Designing an antibody Fv against a Brevundimonas hemolysin

How does an antibody grip a surface where small hydrophobic side chains and exposed backbone lie among charged and polar groups? This site on a hemolysin from Brevundimonas poses that problem: covering the nonpolar patches also takes water from neighbors that need hydrogen bonds.

Target sequence: MTIRTPGGDAAFKACKVEDYQAYVGRNRSTVPSAPEGQTFRVLCTSCASTMDYRENRVNFVYDEASGVIQQVKCG

Starting Fv: VH: EVQLVESGGGLIQPGGSLRLSCVVSGFTFSSYFMSWIRQAPGKGLEWVSVIYTVGLTKYADSVKGRFTISRDSSQNTLYLQMNSLRAEDTAVYYCARQHNYFDAWGQGTLVTVSS VL: DIQMTQSPSPLSASVGDRVTITCQASQDIRKFLNWYQQKPGKAPKLLIHDASNLQAGVPSRFSGSGSGTDFTFTISSLQPEDIATYYCQQSFILPYTFGGGTKVEIK

Co-folded model of the target and the binder:
Amino acid sequence: MTIRTPGGDAAFKACKVEDYQAYVGRNRSTVPSAPEGQTFRVLCTSCASTMDYRENRVNFVYDEASGVIQQVKCG
Amino acid sequence: EVQLVESGGGLIQPGGSLRLSCVVSGFTFSSYFMSWIRQAPGKGLEWVSVIYTVGLTKYADSVKGRFTISRDSSQNTLYLQMNSLRAEDTAVYYCARQHNYFDAWGQGTLVTVSS
Amino acid sequence: DIQMTQSPSPLSASVGDRVTITCQASQDIRKFLNWYQQKPGKAPKLLIHDASNLQAGVPSRFSGSGSGTDFTFTISSLQPEDIATYYCQQSFILPYTFGGGTKVEIK
């Protein structure tokens, strides 16, 4: 696991929605661990979320009633 | 046992309307995306429409504005309302249970659009 | 839209042969490629999802591999009951699209 590079920053991988679009229709339980340099957030359609935007965070938005992912978005 | 049974196909003239039904059993209907896929005689498969668990709907460009997918969870029934039918809509129409792949299919119902 | 090109079509083989079908996507679809079998007069049946994952109950002679744009479906030893048309399908982005199909026949 690489957490730092010269200059003090950890490895960084910007969110690209297209990398994860194929999870739409799948249950939230199928979301894998985030790769190095990214974080994943799994939240329901009505759930509160932070107001911040993180370029390397992938959001999997699921329908609370079914657990099924409806949308993938960056932030 | 997962079952999907389509009905409502038939012979219709161009410009006509038809409603297909798909009755499902053996799984929690409201917990899956559901799709219609069609196959023209002697041809390959074409995705037509999907309904999400939150009720969002998506359509192939070839049917957008003419077809409407809907479901009635109390009746375990998926519908496809087809309006302004054209000869190129002639096909066997399958309903399918969807993750993002189609893991259960009905046997299909034939729609023939001809003068 | 993502174009899916299958080859060969059609395909003739003898019982016991290894059969290989290829599917090429017009852009990178990662592993999000599925394979279906359709026998005459029947609905398609999912055999493989996500390039290489066999559905429960599917015989082990069926396999899939690949990622990106190039995918392969293999029947290790063709059986008479495997006579069917096989379709690949990308599930990467809407509209989901299918290959043109490969009809497998016994010669």

Every structure here is predicted, and every verdict on binding is computed from those structures rather than measured. Antibody residues carry H: or L: for the heavy or light chain, target residues have no prefix, and numbering runs sequentially along each chain. Each round starts from, and is compared with, the best design so far, called the parent sequence.

Round 1. In CDR-H1, H:F33 lies against V24, G25, V68 and Q70, while H:Y52 in CDR-H2 meets V24 and Q70. What follows from H:F33Y with H:Y52R? Prediction: The variant ranks far lower, with no reliable pose. Burying a new hydroxyl or charge against the valines may be costly.

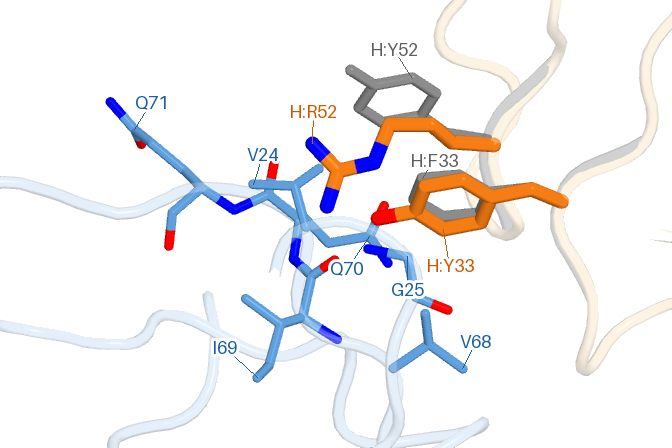
H:F33Y and H:Y52R laid onto the parent pose, with old side chains gray, new ones orange, and target residues including V24, V68 and Q70 blue. Throughout, dashed lines are the polar contacts of just the one model drawn; the description keeps to bonds found in a majority of the models.

Round 2. H:T53 hydrogen-bonds to D63, S66 and Q70, and H:V54 rests on D63 and Q70. What if H:T53R and H:V54L accompany H:F33I? Prediction: Binding is much less likely, by the model. H:R53 forms a salt bridge with D63 and H:L54 reaches T45, but H:I33 leaves V24 and G25. The new ion pair probably cannot repay the lost packing and threonine network.

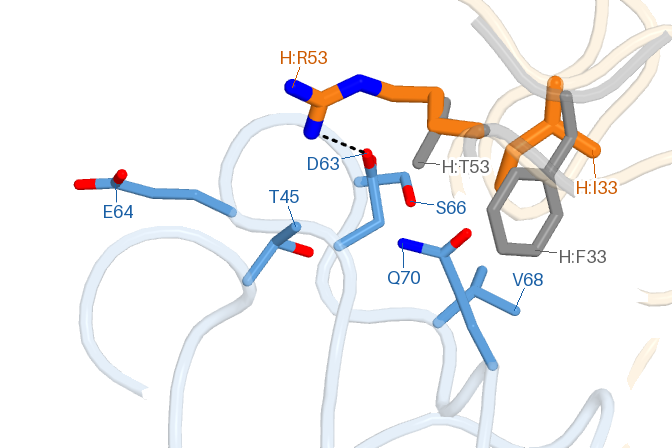
H:T53R and H:F33I near D63, S66, V68 and Q70, with the parent laid onto the new pose.

Round 3. H:N100 in CDR-H3 hydrogen-bonds to R26 and the A22 backbone, and L:F92 in CDR-L3 leans on E18. How do H:N100G and L:F92P fare? Prediction: The pair ranks higher and becomes the parent sequence. The pose shifts, bringing L:P92 against A22, H:Y101 against R26, L:R30 against D19 and L:F32 against Y23. Glycine itself only grazes the target, but may give its neighbors room to settle.

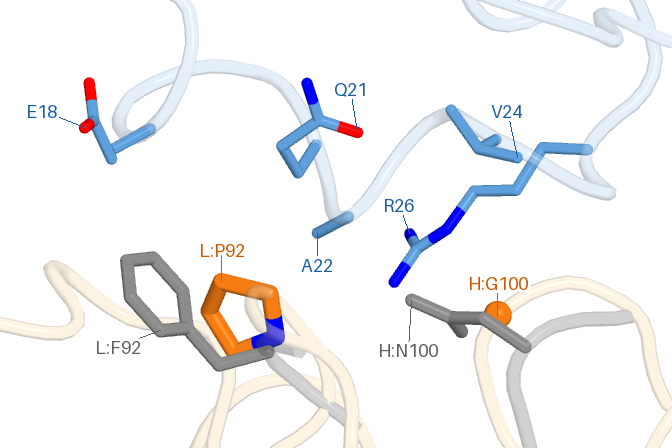
H:N100G and L:F92P with E18, A22 and R26.

Round 4. H:T53 still bonds to D63, S66 and Q70, while L:S91 skims A22 and R26. What do H:T53N and L:S91K do? Prediction: They are computed to be strongly unfavorable, and no dependable pose emerges. Asparagine may miss threonine's bonding geometry, or lysine may be repelled by R26.

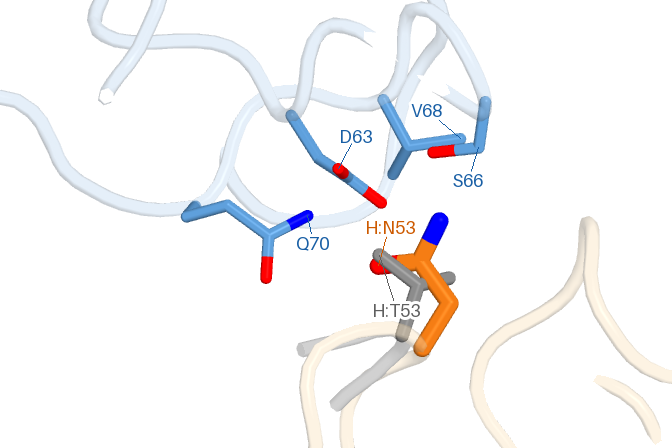
H:T53N laid onto the parent pose beside D63, S66 and Q70.

Round 5. H:H99 brushes G25 and R26, and L:P92 sits on A22. Do H:H99Y and L:P92F change the ranking? Prediction: It stays about level, and the parent sequence is kept. H:Y99 contacts R26, N27 and T30, while L:F92 covers E18 and D19. Broader contact alone apparently brings no advantage.

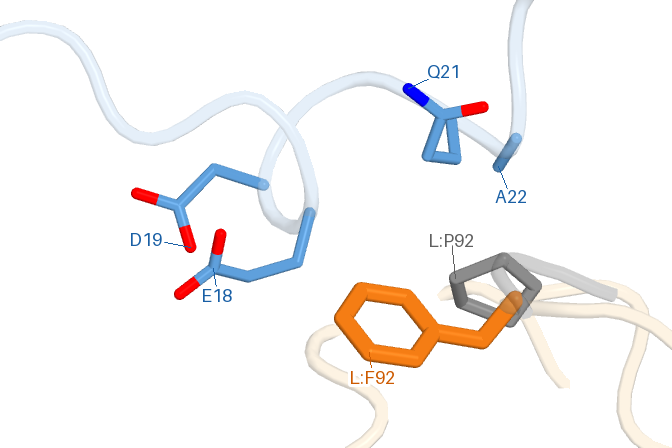
L:P92F with E18, D19 and A22.

Round 6. H:Q98 grazes G25, L:F32 in CDR-L1 covers A22 and Y23, and L:P92 meets A22. What comes of H:Q98Y, L:F32Y and L:P92S? Prediction: These replacements are predicted to stabilize the complex, and all are carried forward. L:Y32 keeps the ring contacts and adds a hydrogen bond to the D19 backbone. L:S92 bonds backbone to backbone with A22, whereas H:Y98 makes only glancing contact and H:Y101 loses its packing against R26. Satisfying the backbone of this target helix plausibly helps, though no replacement is tested alone.

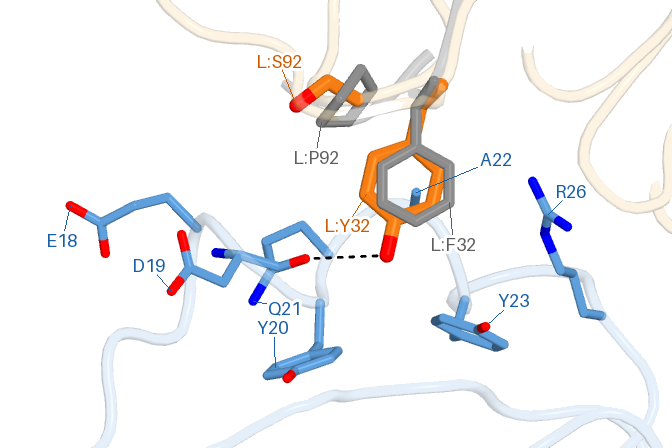
L:F32Y and L:P92S with D19, A22 and Y23.

Round 7. H:T53 bonds to D63, S66 and Q70, L:Y32 to D19, and L:S92 to A22. Where do H:T53V, L:Y32S and L:S92V lead? Prediction: The design ranks far lower and cannot be placed with confidence. Valine mimics threonine's shape without its hydroxyl, and serine lacks tyrosine's reach, so both chains may lose anchors.

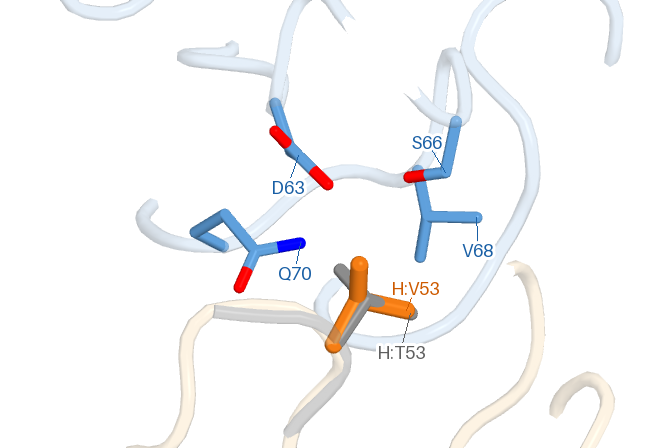
H:T53V laid onto the parent pose near D63, S66 and Q70.

Round 8. H:F33 covers the patch around V24 and V68, and L:Y32 spans D19, A22 and Y23. What about H:F33Y with L:Y32G? Prediction: By the model, this variant is far less likely to bind, and its pose is uncertain. The added hydroxyl may fit poorly, as suspected in round 1, but removing the light-chain ring could suffice.

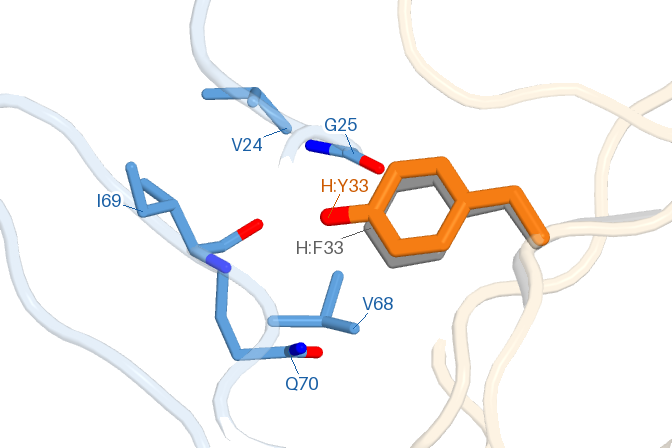
H:F33Y laid onto the parent pose near V24, G25, V68 and Q70.

Round 9. H:Y52 contacts V24 and Q70, H:G100 just reaches R26, and L:S92 bonds to A22. How does the complex respond to H:Y52N, H:G100K and L:S92D? Prediction: They are expected to destabilize it severely, and no trustworthy pose is found. Lost aromatic packing and a positive charge beside R26 are both plausible causes.

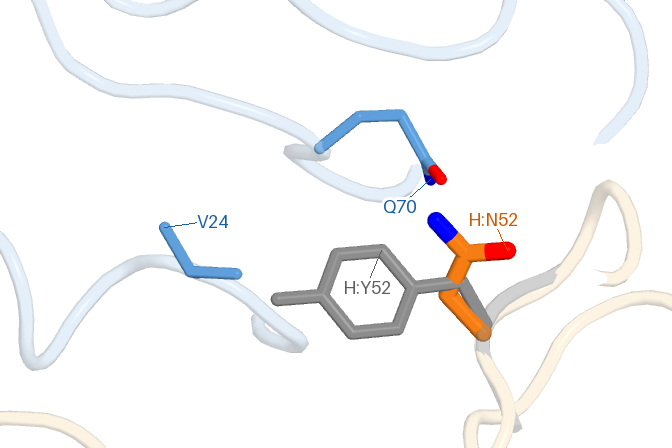
H:Y52N laid onto the parent pose beside V24 and Q70.

Round 10. H:S30 skims S66, H:G100 skims R26, and L:S92 holds the A22 backbone. What happens with H:S30A, H:G100H and L:S92N? Prediction: The set is computed to be highly unfavorable. H:H100 gains a hydrogen bond to R26, but the A22 bond disappears, and L:Y32 loses its D19 bond and Y23 packing. Bulk in CDR-H3 may pry the light chain from the helix.

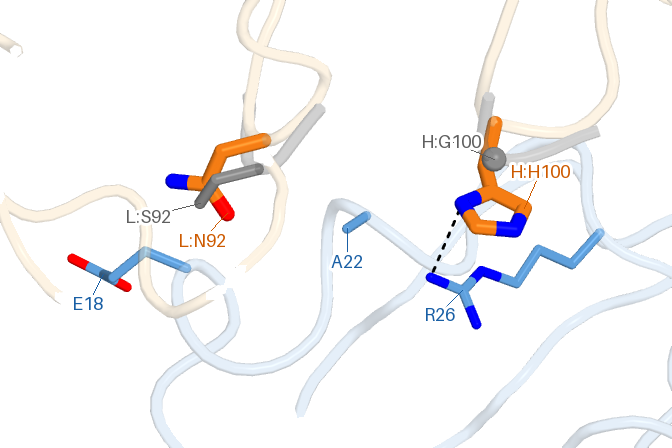
L:S92N and H:G100H with E18, A22 and R26.

Round 11. H:F33 spans V24, G25, V68 and Q70, while H:Y98 brushes V24 and G25. What is the effect of the smaller side chains in H:F33L and H:Y98T? Prediction: The variant ranks much lower. H:L33 retains only V24 and G25, and L:S92 loses its A22 bond, although CDR-H3 gains contacts with R26. Leucine seems unable to bridge the target's loop and strand as phenylalanine does.

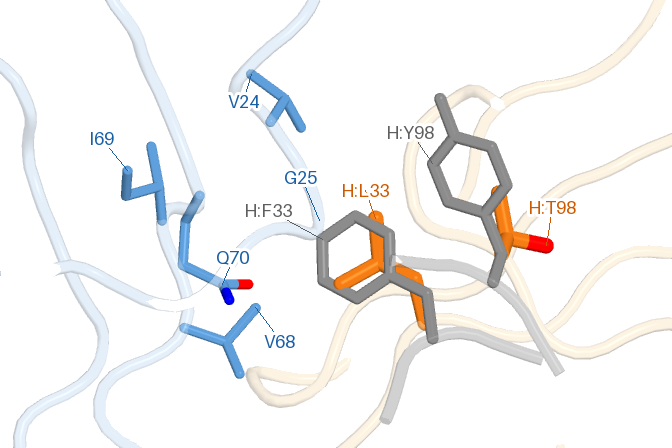
H:F33L and H:Y98T with V24, G25, V68 and Q70.

Round 12. L:R30 lies against D19 and bonds to its backbone, and L:S92 bonds to that of A22. How do L:R30D and L:S92Q compare? Prediction: Modelled binding becomes far less likely, with no credible pose. Aspartate is short and probably repelled by E18 and D19, though glutamine may contribute.

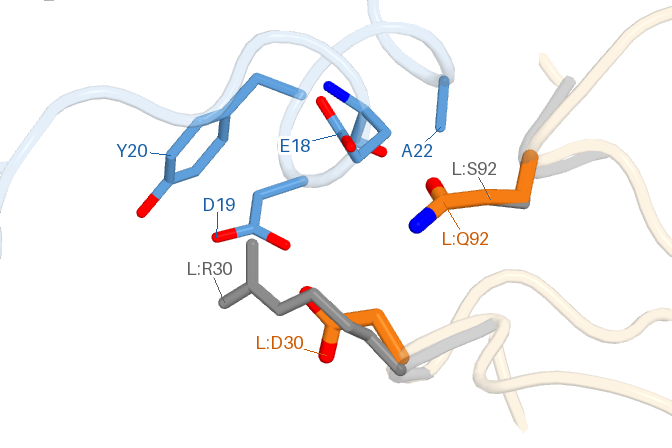
L:S92Q and L:R30D laid onto the parent pose near E18, D19 and A22.

Round 13. H:S31 lightly touches S66 and V68, H:G100 grazes R26, and L:S92 pairs with A22. What results from H:S31A, H:G100N and L:S92K? Prediction: A large destabilization is computed. L:K92 keeps the backbone bond and meets E18, but the pose shifts and H:N100 does not recover its original hydrogen bonds. Crowding there is possible, but the contacts offer no clear explanation.

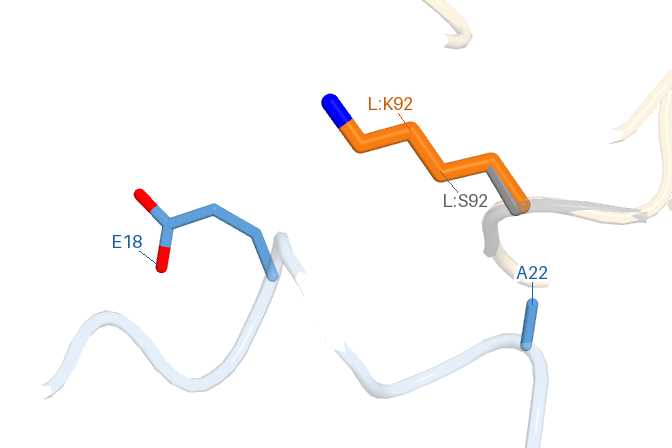
L:S92K with E18 and A22.

Round 14. H:V54 rests on D63 and Q70, H:Y98 skims V24 and G25, and H:Y101 skims R26. Where do H:V54I, H:Y98P and H:Y101F place the design? Prediction: It ranks lower. H:I54 keeps valine's partners and H:F101 presses on R26, but the A22 backbone bond is lost and L:R30 approaches the like-charged K16. Proline may reshape CDR-H3 and disturb the adjoining light chain.

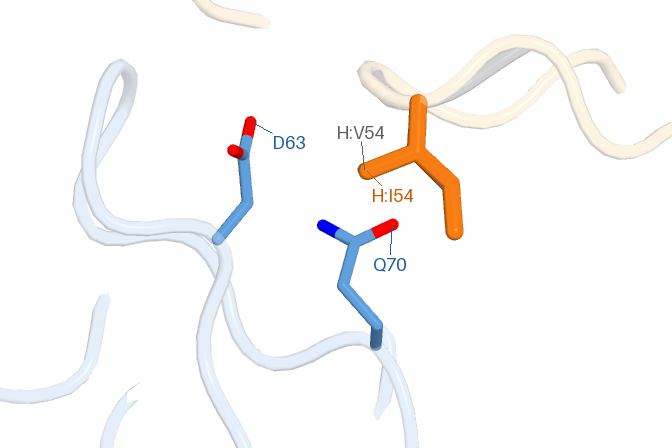
H:V54I with D63 and Q70.

Round 15. H:S31 brushes S66 and V68, H:V54 meets D63 and Q70, and L:Y32 engages D19, A22 and Y23. What do H:S31T, H:V54N and L:Y32K bring? Prediction: They are computed to be very unfavorable, leaving the pose unresolved. Despite the nearby acids, flexible lysine is probably a poor substitute for tyrosine's flat ring and hydroxyl.

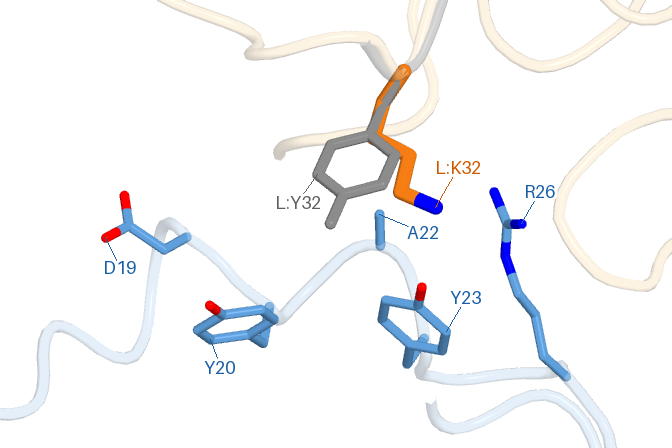
L:Y32K laid onto the parent pose near D19, A22 and Y23.

Round 16. H:Y52 lies on V24 and Q70, and H:Y98 grazes V24 and G25. What of the aromatic exchanges H:Y52F and H:Y98W? Prediction: The pair ranks far lower and adopts a different pose. H:F52 contacts V24, G25 and Q70, while H:W98 reaches V68. Tryptophan's bulk may force the rearrangement, or the missing hydroxyls may matter.

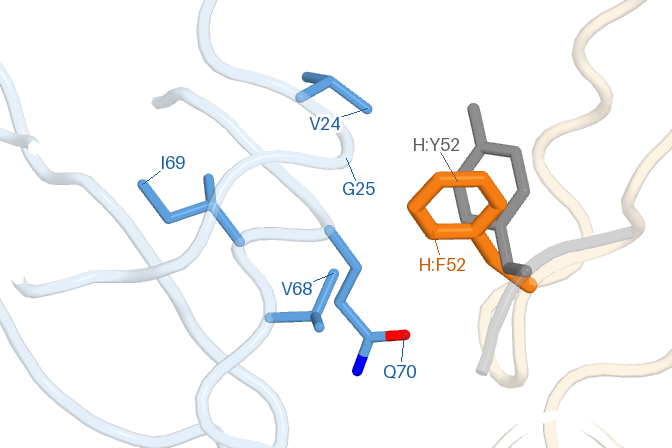
H:Y52F with V24, G25 and Q70.

Round 17. H:S30 just reaches S66, H:V54 covers D63 and Q70, and L:S92 bonds to A22. How do H:S30Q, H:V54Q and L:S92F turn out? Prediction: Binding is about equally likely, by the model, so the parent sequence stays. H:Q54 adds hydrogen bonds to T45 and Q70, L:F92 trades the A22 bond for contact with E18, and H:T53 releases S66. Gains and losses seem to cancel.

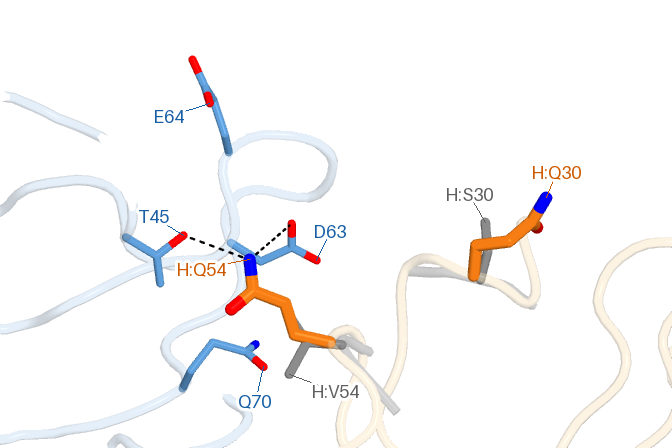
H:V54Q and H:S30Q with T45, D63 and Q70.

Round 18. H:Y52 sits against V24 and Q70, and H:G100 lightly touches R26. What follows from H:Y52H and H:G100E? Prediction: They are predicted to destabilize the complex greatly, and no reliable pose results. Glutamate could in principle pair with R26 but may lack room, and histidine offers V24 less nonpolar surface.

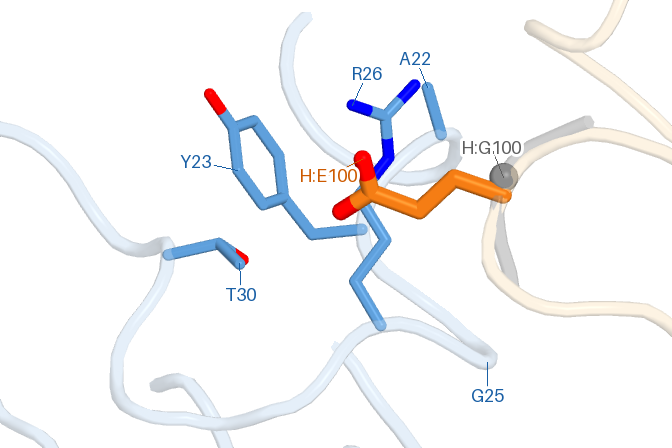
H:G100E laid onto the parent pose near A22, G25 and R26.

The best design is that of round 6, which ranks far higher than the start and has a confidently predicted interface. Its net replacements are H:Q98Y, H:N100G, L:F32Y and L:F92S.

Final Fv: VH: EVQLVESGGGLIQPGGSLRLSCVVSGFTFSSYFMSWIRQAPGKGLEWVSVIYTVGLTKYADSVKGRFTISRDSSQNTLYLQMNSLRAEDTAVYYCARYHGYFDAWGQGTLVTVSS VL: DIQMTQSPSPLSASVGDRVTITCQASQDIRKYLNWYQQKPGKAPKLLIHDASNLQAGVPSRFSGSGSGTDFTFTISSLQPEDIATYYCQQSSILPYTFGGGTKVEIK

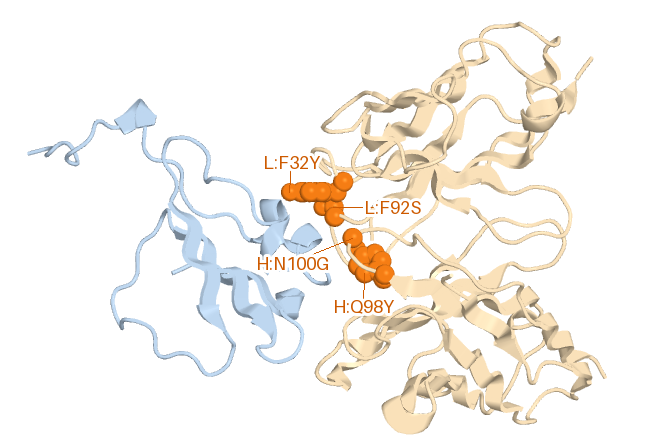
The whole final complex, with the target pale blue, the binder pale orange and side chains that differ from the start as orange spheres.

What, then, does this target want? Because replacements always come in groups, each preference is an inference. Over V24, G25, V68 and Q70, the predictions favor the aromatic rings of H:F33 and H:Y52, with the small hydroxyl-bearing H:T53 bonding to D63, S66 and Q70. Along the helix, they favor the long, positive L:R30 and the aromatic L:Y32, both bonded to the D19 backbone. Beside R26 they favor glycine at H:100, and L:D50, never varied, supplies a salt bridge to that arginine.

There appears to be more latitude at H:54 and L:92, where valine and serine serve, but a variant carrying glutamine and phenylalanine ranks similarly. The predictions discourage altering the rings at H:33 and H:52, replacing H:T53, removing the ring at L:32, adding bulk or charge at H:100, and placing an acid near E18 and D19. A new salt bridge or hydrogen bond seldom improves the ranking when it comes at the expense of these contacts.